# Editing a nanobody against a DUF3558 protein

The target is a DUF3558 domain-containing protein from Saccharopolyspora, possibly just one domain of it. The binder is a nanobody of 120 residues.

Target sequence: MSHSRSRVLAAGVVLTGALAACTGGGPTGDEAPQSSQRTQAQTGPEISDPRSPFAVELCALLPADAATSLGLEPTGKVDDSPKISPDTSDSCVWRSADRHTSVSLAPIKDRSIQVYYDNKSAFSDYQELTIAGYPAVRANQGDPAKDGFCVVFAAVSERDMLFAFTHDISKTDPCGLAQKALEASIPTLPPAK

Starting binder: QVQLVETGGGLVQAGGSLRLSCAASGNILSNNPVGWFRQAPGKQRELVAAIISESNINYADSVKGRFTISRDNTKGSVYLQMNSLKPEDTAVYYCAAAIKYSPPFDKQYWGRGTQVTVSS

Predicted starting complex, target first:
Amino acid sequence: MSHSRSRVLAAGVVLTGALAACTGGGPTGDEAPQSSQRTQAQTGPEISDPRSPFAVELCALLPADAATSLGLEPTGKVDDSPKISPDTSDSCVWRSADRHTSVSLAPIKDRSIQVYYDNKSAFSDYQELTIAGYPAVRANQGDPAKDGFCVVFAAVSERDMLFAFTHDISKTDPCGLAQKALEASIPTLPPAK
Amino acid sequence: QVQLVETGGGLVQAGGSLRLSCAASGNILSNNPVGWFRQAPGKQRELVAAIISESNINYADSVKGRFTISRDNTKGSVYLQMNSLKPEDTAVYYCAAAIKYSPPFDKQYWGRGTQVTVSS
Repeated sequence: MSHSRSRVLAAGVVLTGALAACTGGGPTGDEAPQSSQRTQAQTGPEISDPRSPFAVELCALLPADAATSLGLEPTGKVDDSPKISPDTSDSCVWRSADRHTSVSLAPIKDRSIQVYYDNKSAFSDYQELTIAGYPAVRANQGDPAKDGFCVVFAAVSERDMLFAFTHDISKTDPCGLAQKALEASIPTLPPAK
Repeated sequence: QVQLVETGGGLVQAGGSLRLSCAASGNILSNNPVGWFRQAPGKQRELVAAIISESNINYADSVKGRFTISRDNTKGSVYLQMNSLKPEDTAVYYCAAAIKYSPPFDKQYWGRGTQVTVSS
């Protein structure tokens, strides 16, 4: 079982996009990127009440009343469209009635928050948070205030995360919206046992 | 708002050629995975061609040797050159880009599509 650090990168993995020899490269992690599923190398912080984001249907990740409280239509829609990259996960998307705002939620398998702690220099926008009592990170390669996009990740167990992505045309507070979506979602997740 | 705009669709005879273009604001098409998808009536949207990275370009089997995806990073434009067109290539063609955020490569954006009709 080697997922030898090399197998992860048969063709070059998550970190090998356009790494240049020059420092100051883009937002890439290390070569060990890694088109990979289970990384055995990383164990994040201990999570005292782990939750399972995979034990819920995608569009049940945000309850309808929470969606309306956030200004979104109550029913989300699964985005299972064909992906350009095989690494991209399916998600559920909630939109506002005028479609200027959207929130996507997706579970992430076999990812420790430690990956972000160890790679903070890859993000021009980086902030460690606590959401619903769980460790979380805001880790963006752009500028959320300028772009109207924000991603936030919460470690709901030692090896699984819940990801939130917000797009807000008005650019009011996409990161705050992502955080609020996670605050509403995480308490509804079943225990991971 | 991120918007991708496809151009170059139309009606063409079988055996003919078309070149589709995709443009977007900013650098979204220059440094991210990009692709062309198509959806024929009654079928699911399918990947036609993708640039995952400059060294990783994929084609659907049905178009290999006939279609070429390319990117002009200076202009931030993506192209699909379609040669030897067949009636079964008739579909709405969509440009897509996956904005890279930390793994997973996460948010995929779509254009509104351009119709390609290949008459026999």

Numbering runs sequentially along each chain, with no antibody scheme. Every structure and every effect on binding here is computed, and none is measured.

The starting design sits mainly on its third binding loop, CDR3. Binder Y101, P104, D106 and K107 lie against a hydrophobic patch on the target's strands, formed by I108, V151, F163 and F165. Binder F37, R45, I52, A96 and Q108 gather around the target loop from P82 to I84. Each candidate edits the running best, initially this design.

## S to R at position 102, Y to R at position 109

Is this CDR3 variant worse at binding the target than the running best?

Result: Yes, it is predicted to be worse, and it is dropped. Binder S102 rests on target F123, while Y109 grazes target F149 and F165. The variant cannot be placed reliably, but long, charged arginines may suit these aromatic surroundings poorly.

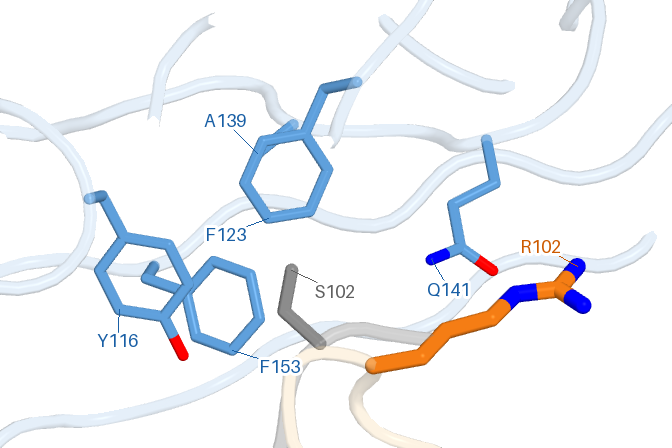
S to R at position 102 near target Y116, F123 and F153, with the old side chain gray, the new one orange and target residues blue. Only one of the repeated predictions is pictured each time, with dashes for its possible hydrogen bonds; the text follows the consensus of the predictions, so the two can differ.

## I to Y at position 52, Y to N at position 109

What happens to binding when the binder carries these edits in CDR2 and CDR3?

Result: Predicted binding deteriorates, so neither is kept. Binder I52 makes a hydrophobic contact with target I84, where tyrosine may be too bulky. Asparagine removes the ring beside target F149 and F165. With no trustworthy pose, either edit could be responsible.

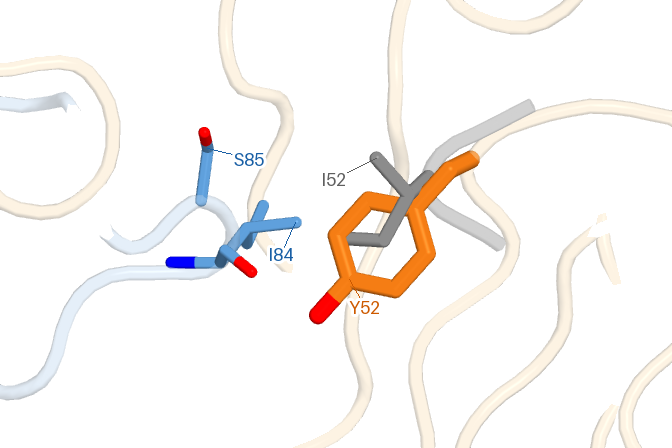
I to Y at position 52, laid onto the earlier pose beside target I84 and S85.

## S to M at position 102, P to T at position 103

Would the binder bind better or worse after these CDR3 edits?

Result: Neither, the prediction is similar, and the running best stands. Binder M102 leaves target F123 for Y116 and N119, and takes over the backbone hydrogen bonds that P103 made to target R111 and Y116. Binder T103 meets target F153. The loop seems to trade contacts without net gain.

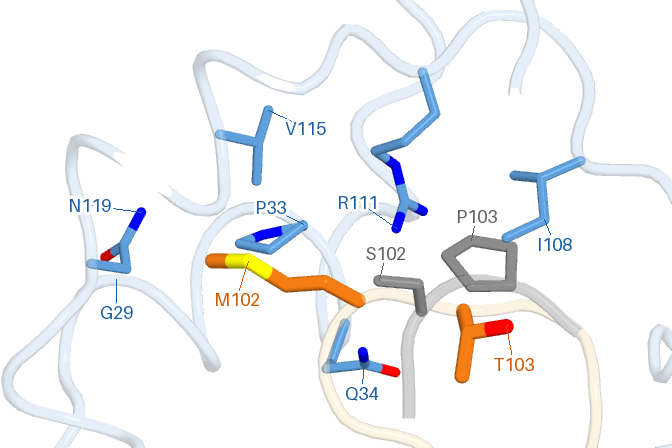
S to M at position 102 and P to T at position 103 near target I108, R111 and N119, with the old binder laid onto the new pose.

## A to W at position 96, Y to V at position 101

Is the variant with these CDR3 edits worse at binding than the running best?

Result: Yes, the prediction is worse, and it is set aside. No dependable pose emerges. Tryptophan may crowd target I84, which the small A96 touches, and valine may not reach target V151 and F165 as Y101 does.

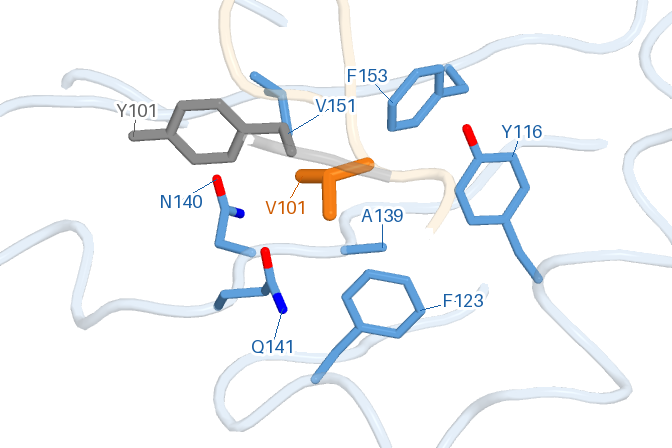
Y to V at position 101, with target F123, Q141, V151 and F153.

## P to D at position 104, D to Q at position 106

What happens to binding when CDR3 carries this pair?

Result: Predicted binding improves greatly, and this becomes the running best. Binder D104 keeps proline's contact with target I108, adds a salt bridge to R111 and a hydrogen bond to Y116, and touches F153. Binder Q106 hydrogen bonds to target T88, where the old aspartate lay against F163. Moving the negative charge from a hydrophobic surface to an arginine plausibly helps, though the edits are not tested apart.

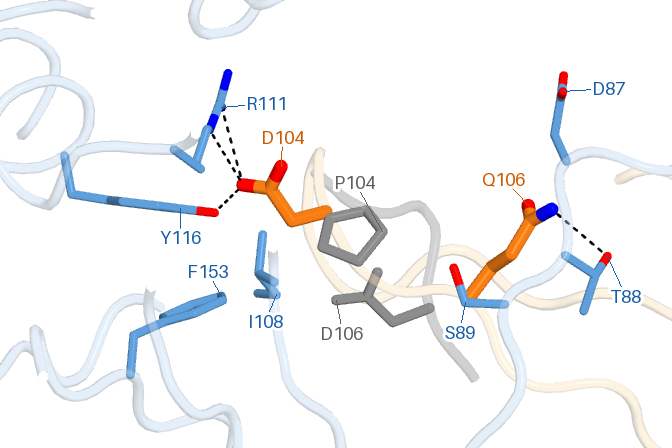
P to D at position 104 and D to Q at position 106, with target T88, I108, R111 and Y116.

## V to P at position 34, I to H at position 52

Would the binder bind better or worse after these edits in CDR1 and CDR2?

Result: Much worse, by prediction, so both are discarded. The old side chains only brush target I84, and the variant has no reliable placement. Contacts explain little here, although proline could distort the binder's own backbone.

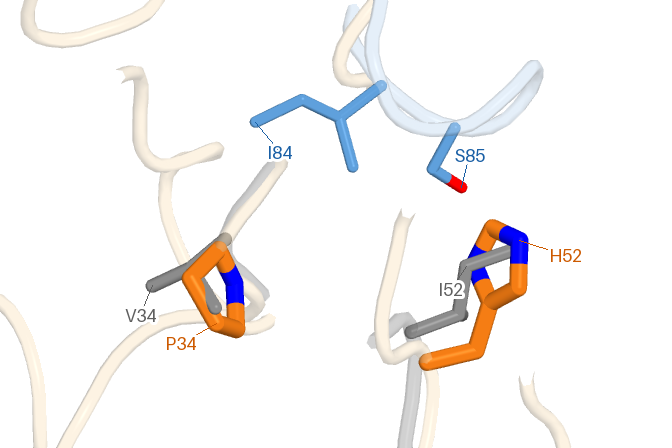
V to P at position 34 and I to H at position 52, laid onto the earlier pose near target I84 and S85.

## A to H at position 50, A to T at position 97

Is this CDR2 and CDR3 variant worse at binding than the running best?

Result: No, it is predicted to be equivalent, and both alanines stay. They only skim target I84, as does the new T97. Binder H50 presses against I84 and hydrogen bonds to its backbone, but an extra bond need not bring a net benefit.

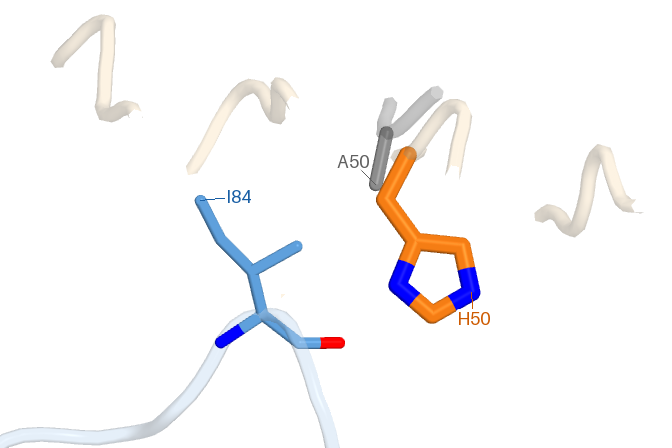
A to H at position 50, beside target I84.

## A to L at position 50, D to E at position 104

What happens to binding when the binder carries these CDR2 and CDR3 edits?

Result: Modelled binding deteriorates sharply, and neither is retained. Binder L50, like alanine, hardly reaches target I84. Binder E104 keeps the salt bridge to target R111 and the hydrogen bond to Y116, but loses the close packing with Y116 and F153. Binder F37 also leaves target P82. The longer acid may displace the loop, though leucine could contribute.

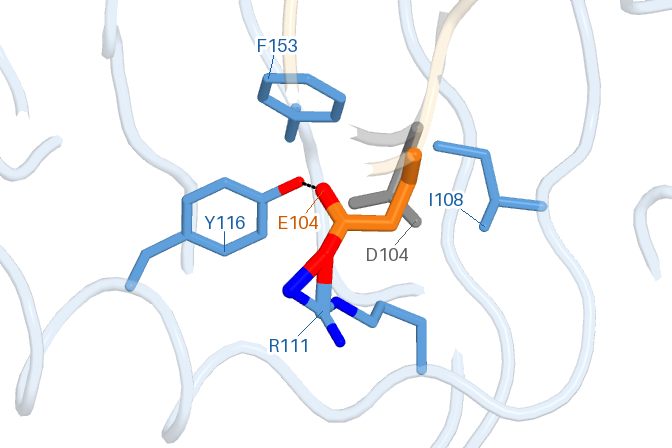
D to E at position 104, with target I108, R111, Y116 and F153.

## Y to W at position 101, Q to L at position 108

Would the binder bind better or worse after this CDR3 pair?

Result: Far worse, according to the prediction, so the running best holds. The variant finds no convincing pose. Leucine cannot make the side-chain hydrogen bonds that binder Q108 offers the target backbone at P82 and I84. Tryptophan may also be too large where Y101 now meets target F149 and F165.

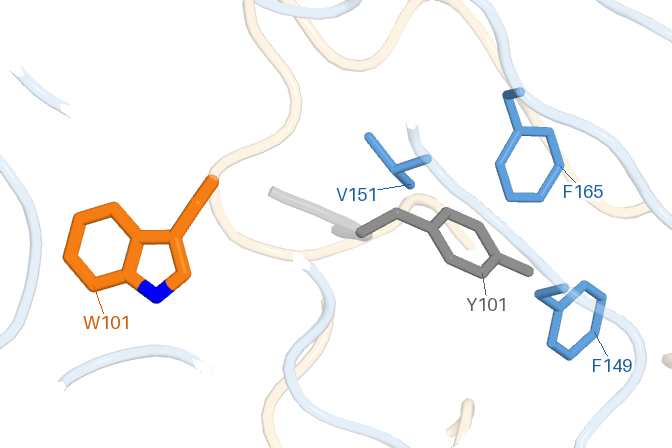
Y to W at position 101, laid onto the earlier pose with target F149, V151 and F165.

## P to N at position 33, I to M at position 52

Is this CDR1 and CDR2 variant worse at binding than the running best?

Result: Yes, it is expected to be worse, and it is not kept. Both positions touch target I84 only lightly before and after, with N33 also brushing target S85. The losses lie elsewhere: binder A96, Q106 and Q108 give up contacts with target I84, T88 and K83, respectively. The edits may disturb how that target loop is seated.

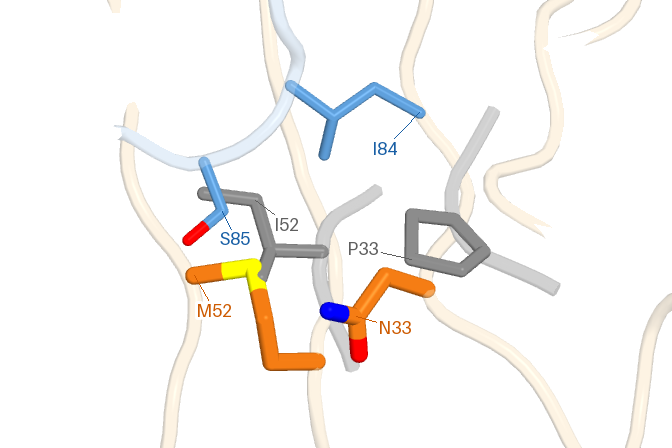
P to N at position 33 and I to M at position 52, near target I84 and S85.

## P to L at position 103, Q to S at position 106

What happens to binding when the binder carries these CDR3 edits?

Result: Predicted binding improves, and both are carried forward. Binder L103 reaches target Y116 as well as F123, while S106 abandons the hydrogen bond to target T88. Binder Y101, S102 and D104 gain hydrogen bonds with target Q141, A139 and Y116, respectively, each involving backbone. Leucine suits the aromatic rings, and removing proline may let the loop settle, but neither edit is isolated.

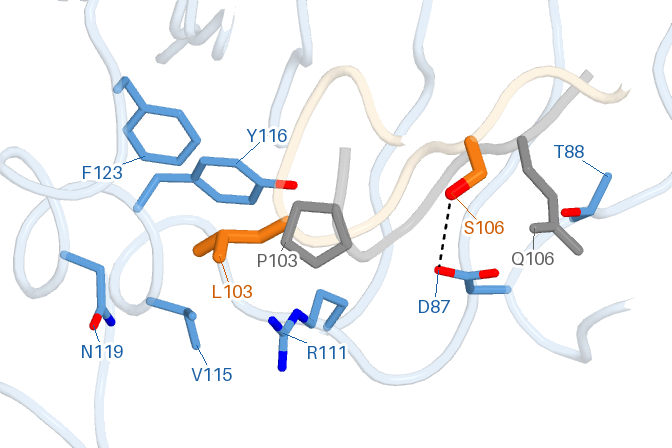
P to L at position 103 and Q to S at position 106, with target T88, Y116 and F123.

## A to E at position 98, K to Y at position 107

Would the binder bind better or worse after these two changes to CDR3?

Result: Better, as modelled, making this the running best. Where alanine grazed target I84, binder E98 hydrogen bonds to target S85. Binder Y107 adds target F149 to lysine's contact with F165. The pose shifts, bringing binder Y109 onto F149 and taking Y101 off F165. The polar bond, the aromatic packing or both could account for the gain.

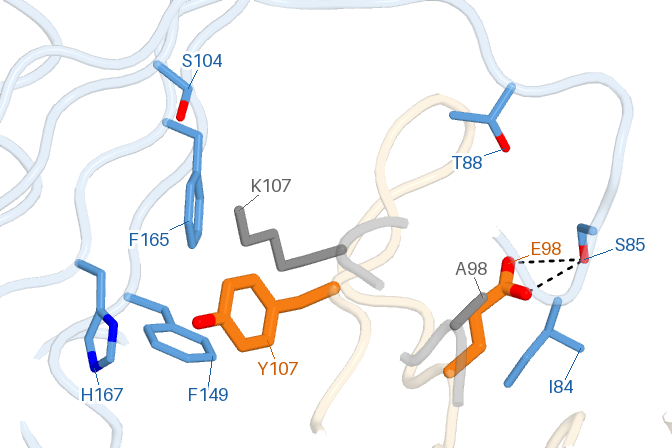
A to E at position 98 and K to Y at position 107, with target S85, F149 and F165.

## A to I at position 96, F to M at position 105

Is this CDR3 variant worse at binding than the running best?

Result: Yes, the prediction is far worse, and it is dropped without a credible pose. Binder F105 now lies on target V151, F163 and F165, which flexible methionine may cover less well than a ring. Isoleucine, like tryptophan earlier, may overfill the space beside target I84.

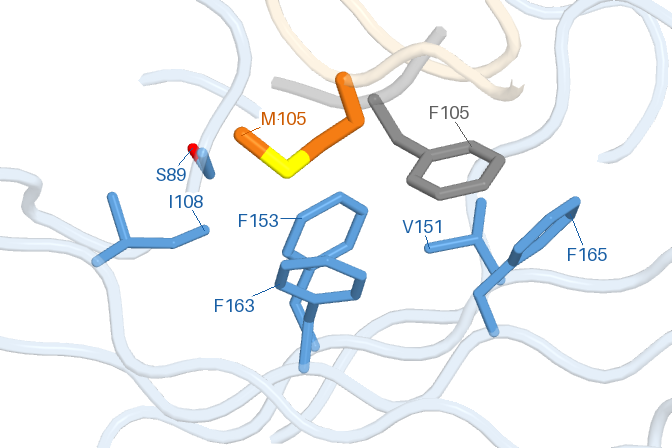
F to M at position 105, with target V151, F153, F163 and F165.

## Y to I at position 101, Q to V at position 108

What happens to binding when CDR3 carries these edits?

Result: Computed binding deteriorates greatly, so both are left behind. Binder I101 preserves the backbone hydrogen bond with target Q141 and the contact with F149. Binder V108 loses glutamine's hydrogen bonds and packing along target P82 to I84, and F37 loses target K83. Position 108 is therefore the likelier cause.

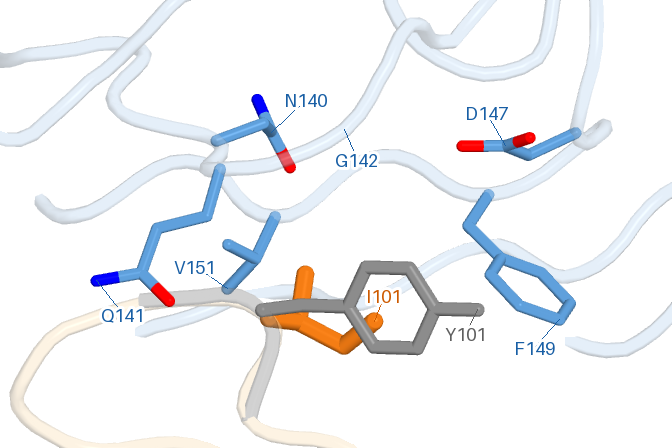
Y to I at position 101, with target Q141, F149 and V151.

## F to Y at position 105, Y to K at position 107

Would the binder bind better or worse after this CDR3 pair?

Result: Neither, it is predicted to be similar, and the running best stays. Binder Y105 covers target V151, F163 and F165 as phenylalanine does, so either ring seems to serve. Binder K107 keeps target F165, but both it and Y109 lose F149, while Y101 regains F165. This hints that Y107 is dispensable with E98 present.

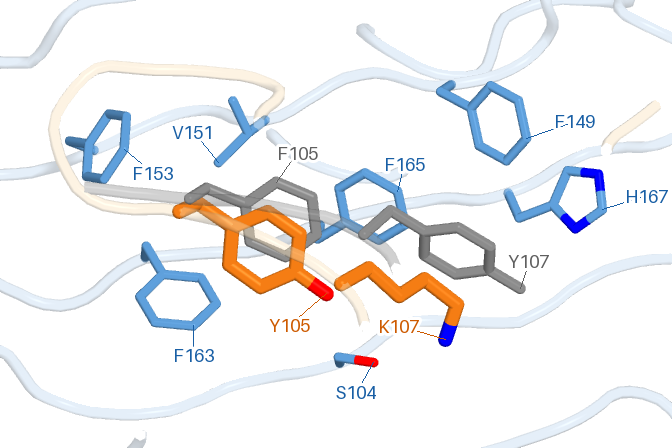
F to Y at position 105 and Y to K at position 107, with target F149, V151, F163 and F165.

## Y to H at position 101, D to L at position 104

Is the variant with these CDR3 edits worse at binding than the running best?

Result: Yes, it is predicted to be much worse, and it is discarded. Binder H101 keeps target Q141 and F149 and adds F165. Binder L104 merely rests on target R111, losing the salt bridge, the hydrogen bonds to Y116 and the packing with I108, Y116 and F153. Removing the acid looks like the main cost.

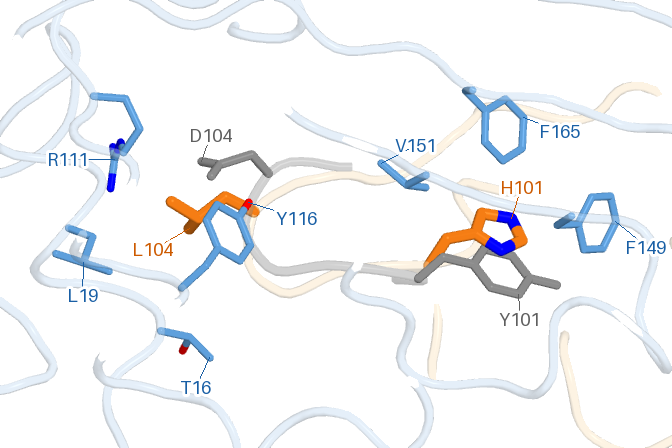
Y to H at position 101 and D to L at position 104, with target R111, Y116, F149 and F165.

## Y to H at position 101, Y to K at position 107

What happens to binding when the binder carries this CDR3 pair?

Result: Predicted binding stays about level, and the running best is unchanged. Binder H101 again holds target Q141 and F149 and adds F165, while K107 keeps F165 but loses F149. Histidine is tolerated here, which points to leucine at position 104 as the previous candidate's problem.

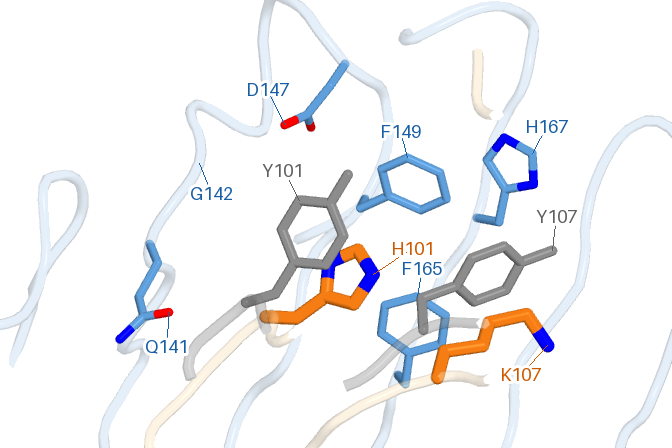
Y to H at position 101 and Y to K at position 107, with target Q141, F149 and F165.

## The overall best design

The best design is predicted to bind far better than the start, with a confidently modelled interface. It differs only in CDR3: A to E at position 98, P to L at position 103, P to D at position 104, D to S at position 106 and K to Y at position 107.

Final binder: QVQLVETGGGLVQAGGSLRLSCAASGNILSNNPVGWFRQAPGKQRELVAAIISESNINYADSVKGRFTISRDNTKGSVYLQMNSLKPEDTAVYYCAAEIKYSLDFSYQYWGRGTQVTVSS

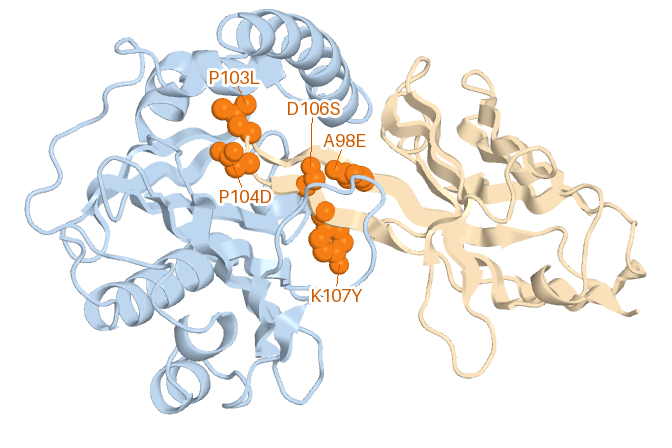
The whole final complex, with the target pale blue, the binder pale orange and side chains that differ from the start as orange spheres.

## What this target wants from a binder

The predictions favor a short acid at binder position 104, paired with target R111 and Y116, and glutamine at 108, bonding to the target backbone at P82 and I84. They favor phenylalanine or tyrosine at 105, over target V151, F163 and F165, and leucine at 103, against target Y116 and F123. Glutamate at 98 supplies a partner for target S85. There is more latitude at 101 (tyrosine or histidine) and 107 (tyrosine or lysine), while 106 needs no direct contact.

Edits always come in pairs, so individual blame is uncertain. Still, the predictions argue against lengthening or removing the acid at 104, putting a hydrophobic side chain at 108, enlarging A96, replacing I52, or losing the rings at 105 and 109.